# Mutating a nanobody against glutathione S-transferase

The target was glutathione S-transferase from leotiomyceta: MSQPVYHYLALGRLGRGEVLNLFLKDAGIATKDVLYPYDESWPATSEKLTQQGLTRTGLLPALEYNGEIYTQHIPTLRFLARELGAYDGETSHEKYIVDAVADTYIDWRSQWVASLKGATDEYKNSVVPKYYRILGQYYSERPGPYLLGEKITYVDFAVYQSIDNERRTGTLPETLPESLVKLQDAIEARPNIKEYIAEHK

The starting nanobody, numbered sequentially rather than by an antibody scheme, was: QVQLQESGGGLVQPGGSLRLSCAASGFTFSFYVDSWVRQAPGEGREWVSSIVWVDGSTYYADSVKGRFTIARDNVKNTLYLLMDSLKSDDTAVYYCARIIVEYPGDISWGQGTQVTVSS

Backbone model:
Amino acid sequence: MSQPVYHYLALGRLGRGEVLNLFLKDAGIATKDVLYPYDESWPATSEKLTQQGLTRTGLLPALEYNGEIYTQHIPTLRFLARELGAYDGETSHEKYIVDAVADTYIDWRSQWVASLKGATDEYKNSVVPKYYRILGQYYSERPGPYLLGEKITYVDFAVYQSIDNERRTGTLPETLPESLVKLQDAIEARPNIKEYIAEHK
Amino acid sequence: QVQLQESGGGLVQPGGSLRLSCAASGFTFSFYVDSWVRQAPGEGREWVSSIVWVDGSTYYADSVKGRFTIARDNVKNTLYLLMDSLKSDDTAVYYCARIIVEYPGDISWGQGTQVTVSS
Repeated sequence: MSQPVYHYLALGRLGRGEVLNLFLKDAGIATKDVLYPYDESWPATSEKLTQQGLTRTGLLPALEYNGEIYTQHIPTLRFLARELGAYDGETSHEKYIVDAVADTYIDWRSQWVASLKGATDEYKNSVVPKYYRILGQYYSERPGPYLLGEKITYVDFAVYQSIDNERRTGTLPETLPESLVKLQDAIEARPNIKEYIAEHK
Repeated sequence: QVQLQESGGGLVQPGGSLRLSCAASGFTFSFYVDSWVRQAPGEGREWVSSIVWVDGSTYYADSVKGRFTIARDNVKNTLYLLMDSLKSDDTAVYYCARIIVEYPGDISWGQGTQVTVSS
């Protein structure tokens, strides 16, 4: 079996690839990491990687895993969860809850990306409170600290990474919902992740 | 509308050192990647180094690893390139560039500063 290869942009702790990176580390999947400069050359690099078949969309992350190539971070995480028999709901209803939060996360992240040229008053005062209320409610419906309770799912990494990115961009709400504080603390305490986070603050 | 201004270029002997600065003004939102890119006479632009502003992660081209150091000053909103052990091959116009993460087509460029390494 060949070692998986993780392809991403040289963005430190940022971006959608970090969600996949945290998952891979938590699951104990060692990867060869190939990082590409994020500079003026990226459009040309993206085209080259598309022509080579590494990415259909021109986007990263991409994961080479067991002789196949996977792109787009949420579908890749779902695939890995199925392969591992872990990191997802067990019942159809639980899988629905995970899927629903994944879609909510995607919608939220799209609006956060739009804010990166300068967060508007609408983003800060309407969008942020809306999504933190929605996600705070999802995470309060079970004892926690994860979406489905004591067992982590792949979407927990996505929600965590978005909170971390909003902290870095200064767009967190004044008061983070308690259920999301519990998620954040639990993710950062995970044995296979905590040293990585401490070293890459 | 970020404005970038390089300084610190000049003439230096082989083995010498220079410190380039890039002062940024305008929006200070911290979710961007700053880079140094150089262009020698008759050649294309060559990426030299990058720093992810918000977390300080640094990356270097193989041709400059161990000789150049990229750094930032968050208070002054200033990017630096410390260049040691300079070689004639390092002769180029050095540009700083700023790219907002998720917007790779939106590049802010400085005017450039000349570095000349000659005996």

Every structure and every effect on binding described here came from computation, not from an experiment.

1. The first mutant changed aspartate 55 to threonine in the binder's CDR2, where the aspartate hydrogen-bonded to the backbone of target Arg13. This mutation was predicted to worsen binding greatly, and the starting design remained the reference. The mutant could not be placed reliably on the target, so its contacts were unknown. A short, branched threonine may have been a poor fit against that target loop.

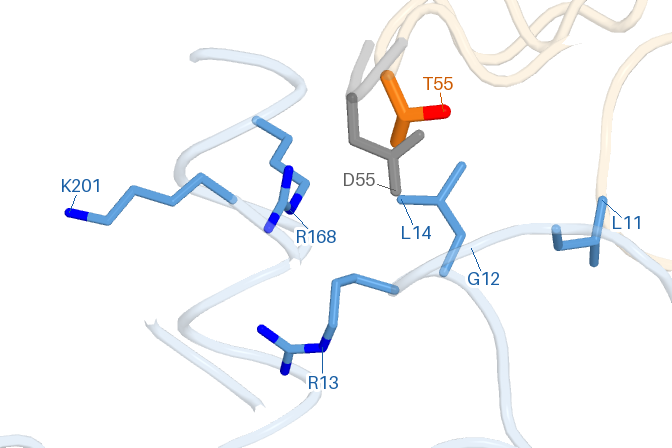
Aspartate 55 to threonine, with the old side chain in gray, the new one in orange and target residues, including Arg13, Leu14 and Arg168, in blue. Here and below, any dashes link polar atoms that lie close in one sampled model; the description keeps to bonds found in a majority of the models.

2. Serine 35 to lysine altered a CDR1 residue that only grazed target Tyr38 and Asp39. After this mutation, the binder showed a large loss in predicted affinity, and the serine stayed. No trustworthy bound structure emerged. Although a target aspartate lay nearby, there was perhaps too little room for a long lysine.

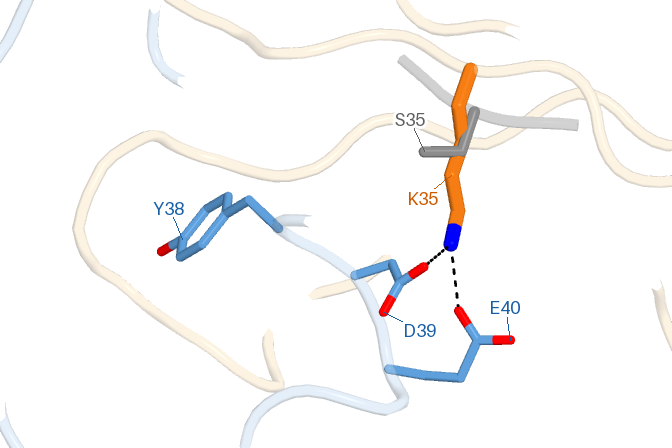
Serine 35 to lysine, beside target Tyr38, Asp39 and Glu40.

3. Proline 104 to leucine replaced a CDR3 residue that rested against target Tyr38 and Trp42. For this mutant, binding was expected to be weaker than the reference's. Leucine touched the same two rings, but binder Glu102 lost its salt bridge to target Arg16, and binder Tyr103 lost its hydrogen bond to target Val113. The rigid proline probably held its neighbors in position.

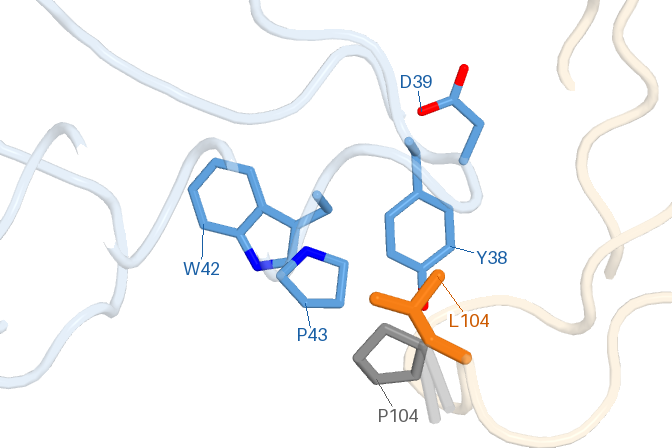
Proline 104 to leucine, with target Tyr38 and Trp42.

4. In CDR1, phenylalanine 31 to leucine changed a residue surrounded by target Leu14, Trp112, Leu116, Arg168 and Thr169. The mutation improved predicted binding, and this mutant became the reference. Leucine kept all those contacts except Arg168, while binder Tyr103 gained one with target Leu116. A smaller hydrophobic side chain may have settled more comfortably into this largely nonpolar patch.

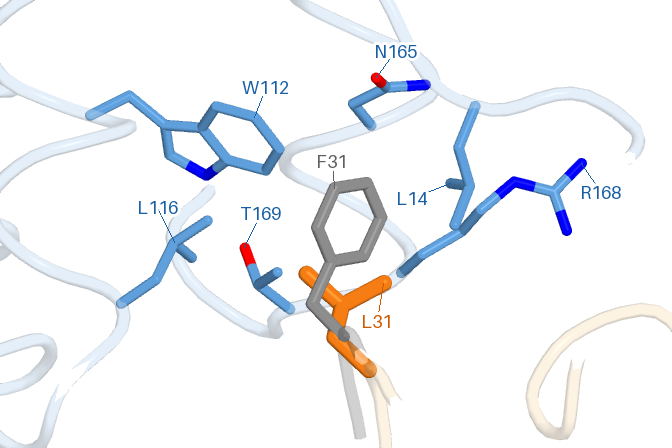
Phenylalanine 31 to leucine, among target Leu14, Trp112, Leu116, Arg168 and Thr169.

5. Next came tyrosine 103 to aspartate in CDR3. The tyrosine lay against target Leu116 and Lys117, hydrogen-bonded to the backbone of target Val113, and used its own backbone to bond to target Tyr38. After the swap, computed affinity fell far below the reference's. The complex was too uncertain to read, but a small, charged aspartate presumably could not cover the surface the ring had covered.

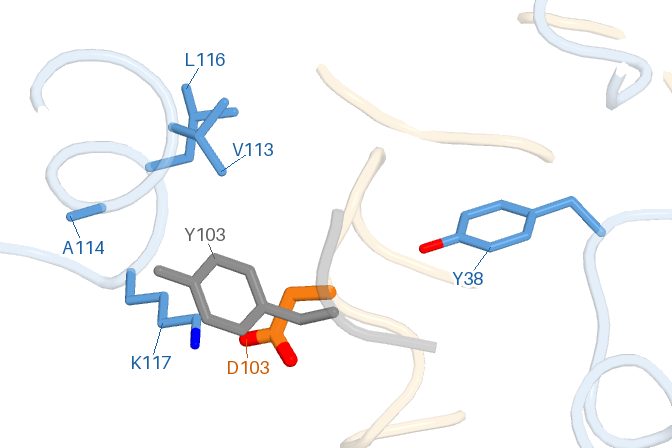
Tyrosine 103 to aspartate, near target Tyr38, Val113, Leu116 and Lys117.

6. Valine 54 to serine altered a CDR2 residue that touched target Leu14 and Arg168. For the serine mutant, binding was expected to be stronger, and it became the reference, carrying Leu31 along. Serine gave up Leu14 but stayed against Arg168 and added a hydrogen bond to it through the binder's backbone. Binder Asp55 also settled against target Arg13. Removing the valine's branch may have let the loop sit closer.

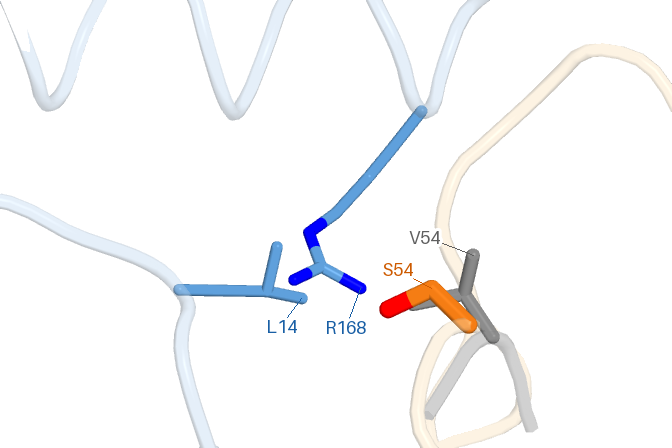
Valine 54 to serine, with target Leu14 and Arg168.

7. Isoleucine 99 to alanine shortened a CDR3 side chain that contacted target Tyr38 and Asp39. This mutation left predicted binding about the same and was not kept. Alanine still reached Tyr38 but not Asp39, and a few contacts shifted elsewhere. The isoleucine's extra bulk apparently contributed little.

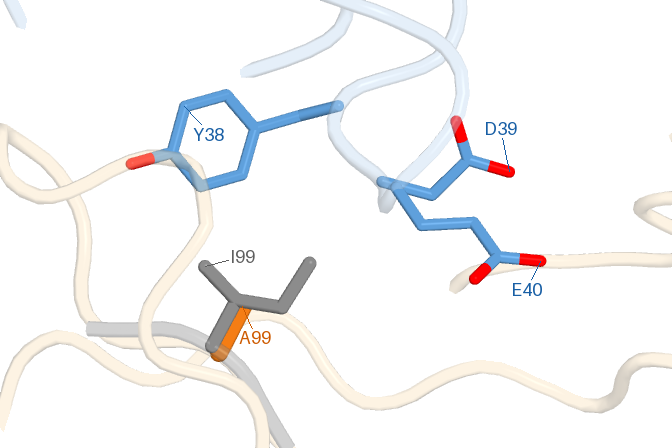
Isoleucine 99 to alanine, beside target Tyr38, Asp39 and Glu40.

8. One position along, isoleucine 100 to leucine changed a residue that leaned on target Leu116 and hydrogen-bonded through its backbone to target Tyr38. After this mutation, the binder gained predicted affinity, and Leu100 joined Leu31 and Ser54 in the reference. Leucine preserved both interactions and also reached target Lys117. Binder Phe29 picked up target Leu116, and binder Ser30 moved its hydrogen bond from the backbone of target Leu116 to that of Arg168. Because the two side chains are isomers, shape was the likely cause.

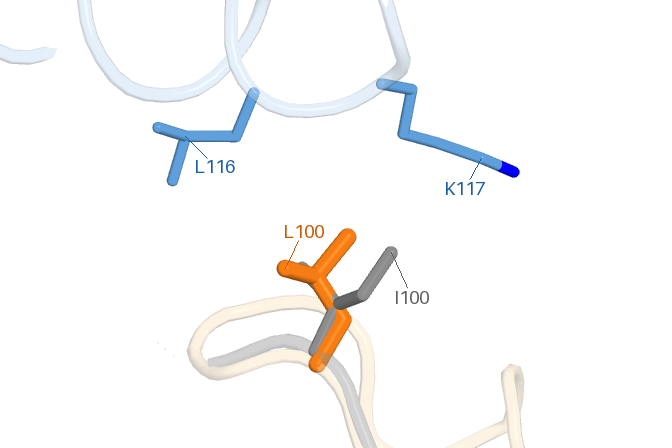
Isoleucine 100 to leucine, with target Leu116 and Lys117.

9. Tyrosine 103 to phenylalanine removed the binder hydroxyl that bonded to the backbone of target Val113. For this mutant, binding was expected to be on par with the reference's, and tyrosine was retained. Phenylalanine lost that bond but kept the backbone bond to target Tyr38 and lay against target Val113, Leu116 and Lys117. This suggested that the ring mattered more than its hydroxyl.

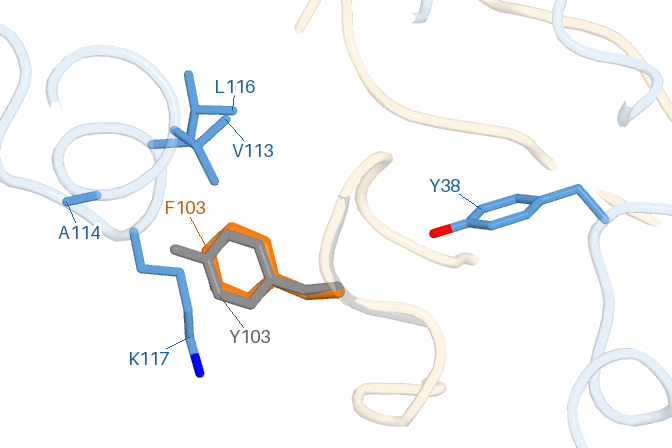
Tyrosine 103 to phenylalanine, near target Tyr38, Val113, Leu116 and Lys117.

10. Aspartate 55 to alanine trimmed the CDR2 residue that by now both touched target Arg13 and bonded to its backbone. The mutation was predicted to worsen binding. Alanine lost both interactions and merely brushed target Arg168 and Lys201. Together with the threonine mutant, this pointed to a specific fit between the aspartate and the Arg13 loop, though the contacts did not explain why threonine had the larger effect.

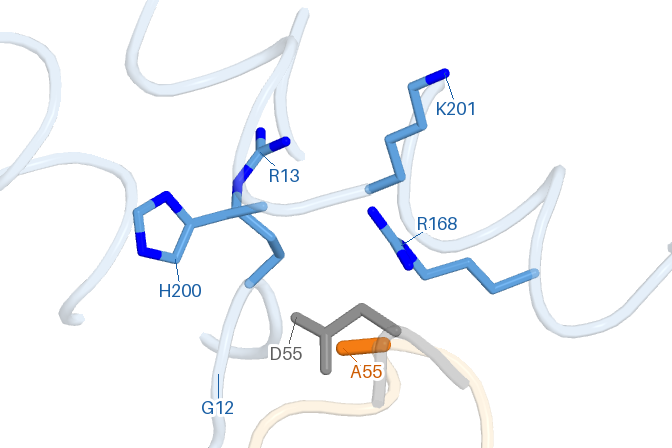
Aspartate 55 to alanine, with target Arg13, Arg168 and Lys201.

11. Tyrosine 103 to leucine put an aliphatic side chain where the binder's ring met target Val113 and Lys117. After the change, modelled affinity dropped relative to the reference. Leucine touched target Leu116 and Lys117 but lost Val113 and the backbone bond to Tyr38, and binder Pro104 came away from target Trp42. Hydrophobicity alone seemed insufficient, perhaps because a flat ring helped seat the loop.

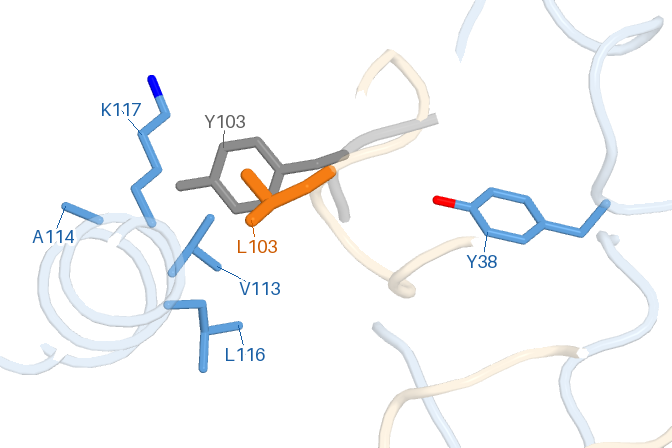
Tyrosine 103 to leucine, near target Tyr38, Val113, Leu116 and Lys117.

12. Glutamate 102 to lysine reversed the charge of a CDR3 residue that formed salt bridges with target Arg16 and Arg109. For this mutant, binding was expected to be far weaker than the reference's. Lysine kept the position's backbone bond to target Tyr38 and its contacts with Val113 and Leu116, but both bridges vanished. Binder Phe29 and Val52 lost contacts too. A positive charge facing two arginines probably turned attraction into repulsion.

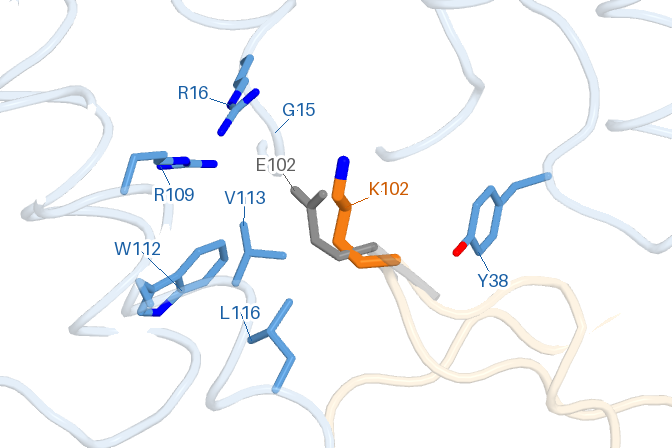
Glutamate 102 to lysine, among target Arg16, Tyr38, Arg109, Val113 and Leu116.

13. Tyrosine 103 to arginine replaced the binder's ring, which lay on target Val113 and Lys117, with a long, positive side chain. This mutation was predicted to weaken binding sharply. Arginine held on to Lys117 alone and made neither of the tyrosine's hydrogen bonds, while binder Glu102 lost its bridge to target Arg16. The missing ring and an added positive charge beside a lysine may both have contributed.

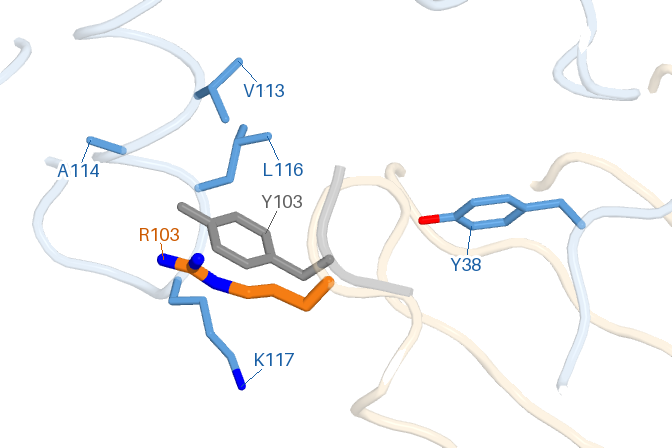
Tyrosine 103 to arginine, near target Tyr38, Val113, Leu116 and Lys117.

14. Leucine 31 to glutamate introduced a charge where CDR1 nestled against target Leu14, Trp112, Leu116 and Thr169. After this mutation, the binder showed lower predicted affinity than the reference. Glutamate retained only Leu14, and neighboring binder Phe29 and Ser30 each lost an interaction. A carboxylate is costly to bury, which likely made it unsuitable for this patch even with target Arg168 close by.

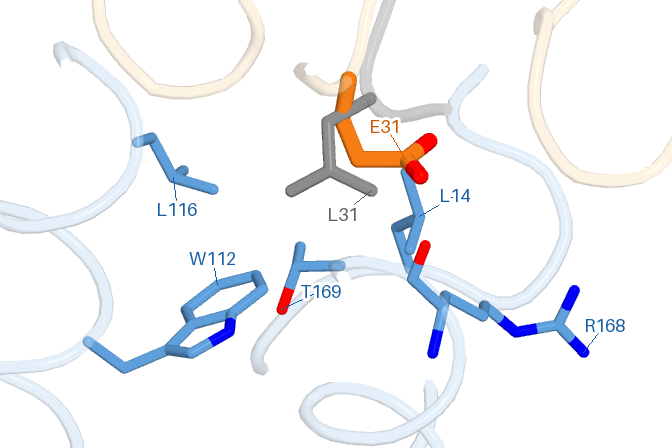
Leucine 31 to glutamate, among target Leu14, Trp112, Leu116, Arg168 and Thr169.

15. Isoleucine 99 to alanine came up again, now with Leu100 beside it and the isoleucine still touching target Tyr38 and Asp39. For this mutant, binding was expected to roughly match the reference's, and isoleucine stayed. Alanine again kept only Tyr38, while the binder traded several contacts elsewhere. Seeing this in two backgrounds supported the idea that the position did not need a large side chain.

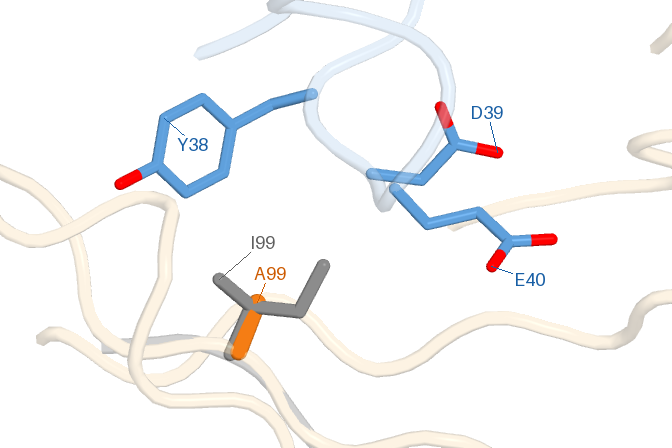
Isoleucine 99 to alanine, with target Tyr38, Asp39 and Glu40.

16. Isoleucine 99 to glutamate placed an acid at that same binder contact with target Tyr38 and Asp39. The mutation left computed binding essentially unchanged and was not carried forward. Glutamate touched both residues, and binder Ser54 regained a backbone bond to target Arg168 that the reference lacked. The contacts did not explain why a negative charge was tolerated beside Asp39, though it may have remained exposed to water.

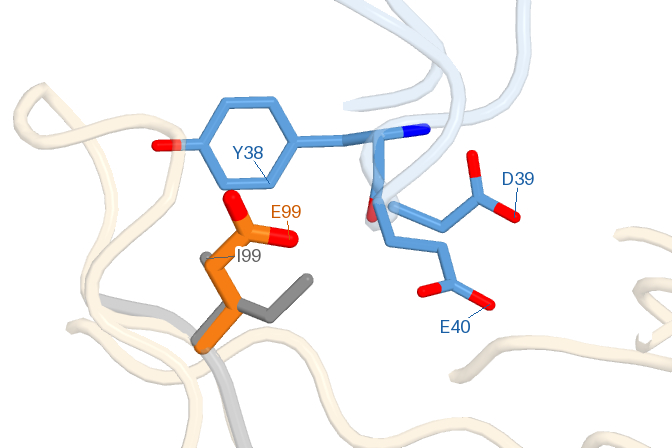
Isoleucine 99 to glutamate, beside target Tyr38, Asp39 and Glu40.

17. Isoleucine 99 to tyrosine put an aromatic ring where the binder met target Tyr38 and Asp39. After this mutation, predicted affinity fell below the reference's. Tyrosine touched both and reached target Glu40 as well, but binder Trp47 lost target Asp39 and binder Pro104 lost target Trp42. Since alanine and glutamate were tolerated, the likely problem was a bulky ring displacing its neighbors.

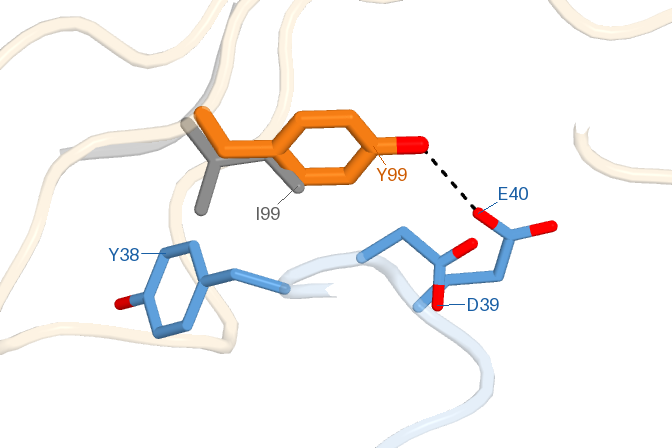
Isoleucine 99 to tyrosine, beside target Tyr38, Asp39 and Glu40.

The best design overall was mutant 8, which combined phenylalanine 31 to leucine, valine 54 to serine and isoleucine 100 to leucine. It was predicted to bind far better than the starting nanobody, and its interface was modelled with confidence.

Its sequence was: QVQLQESGGGLVQPGGSLRLSCAASGFTFSLYVDSWVRQAPGEGREWVSSIVWSDGSTYYADSVKGRFTIARDNVKNTLYLLMDSLKSDDTAVYYCARILVEYPGDISWGQGTQVTVSS

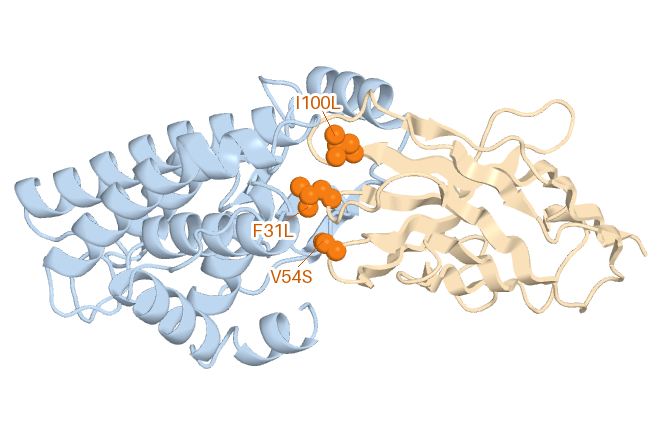
The whole final complex, with the target in pale blue, the binder in pale orange and the side chains that differ from the start as orange spheres.

Against this target, the predictions favored a binder anchored by CDR3. They called for glutamate at 102, facing target Arg16 and Arg109, an aromatic ring at 103, against target Val113 and Lys117, and proline at 104, on target Tyr38 and Trp42. Leucine was preferred to isoleucine at 100, and the backbones of binder residues 100, 102 and 103 all hydrogen-bonded to target Tyr38.

In the other loops, the predictions favored a medium-sized hydrophobic residue at 31 for the patch around target Trp112, a small serine at 54 beside target Arg168, and aspartate at 55 for the backbone of target Arg13. Binder framework residues Arg45, Trp47 and Trp109 also met the target loop from Pro37 to Glu40, although they were never varied.

The changes to avoid, by these predictions, were positive charge at 35, 102 or 103, negative charge at 31 or 103, and giving up the binder's Asp55, Pro104 or ring at 103. Position 99 was more forgiving, accepting isoleucine, alanine or glutamate, but a bulky tyrosine there was disfavored.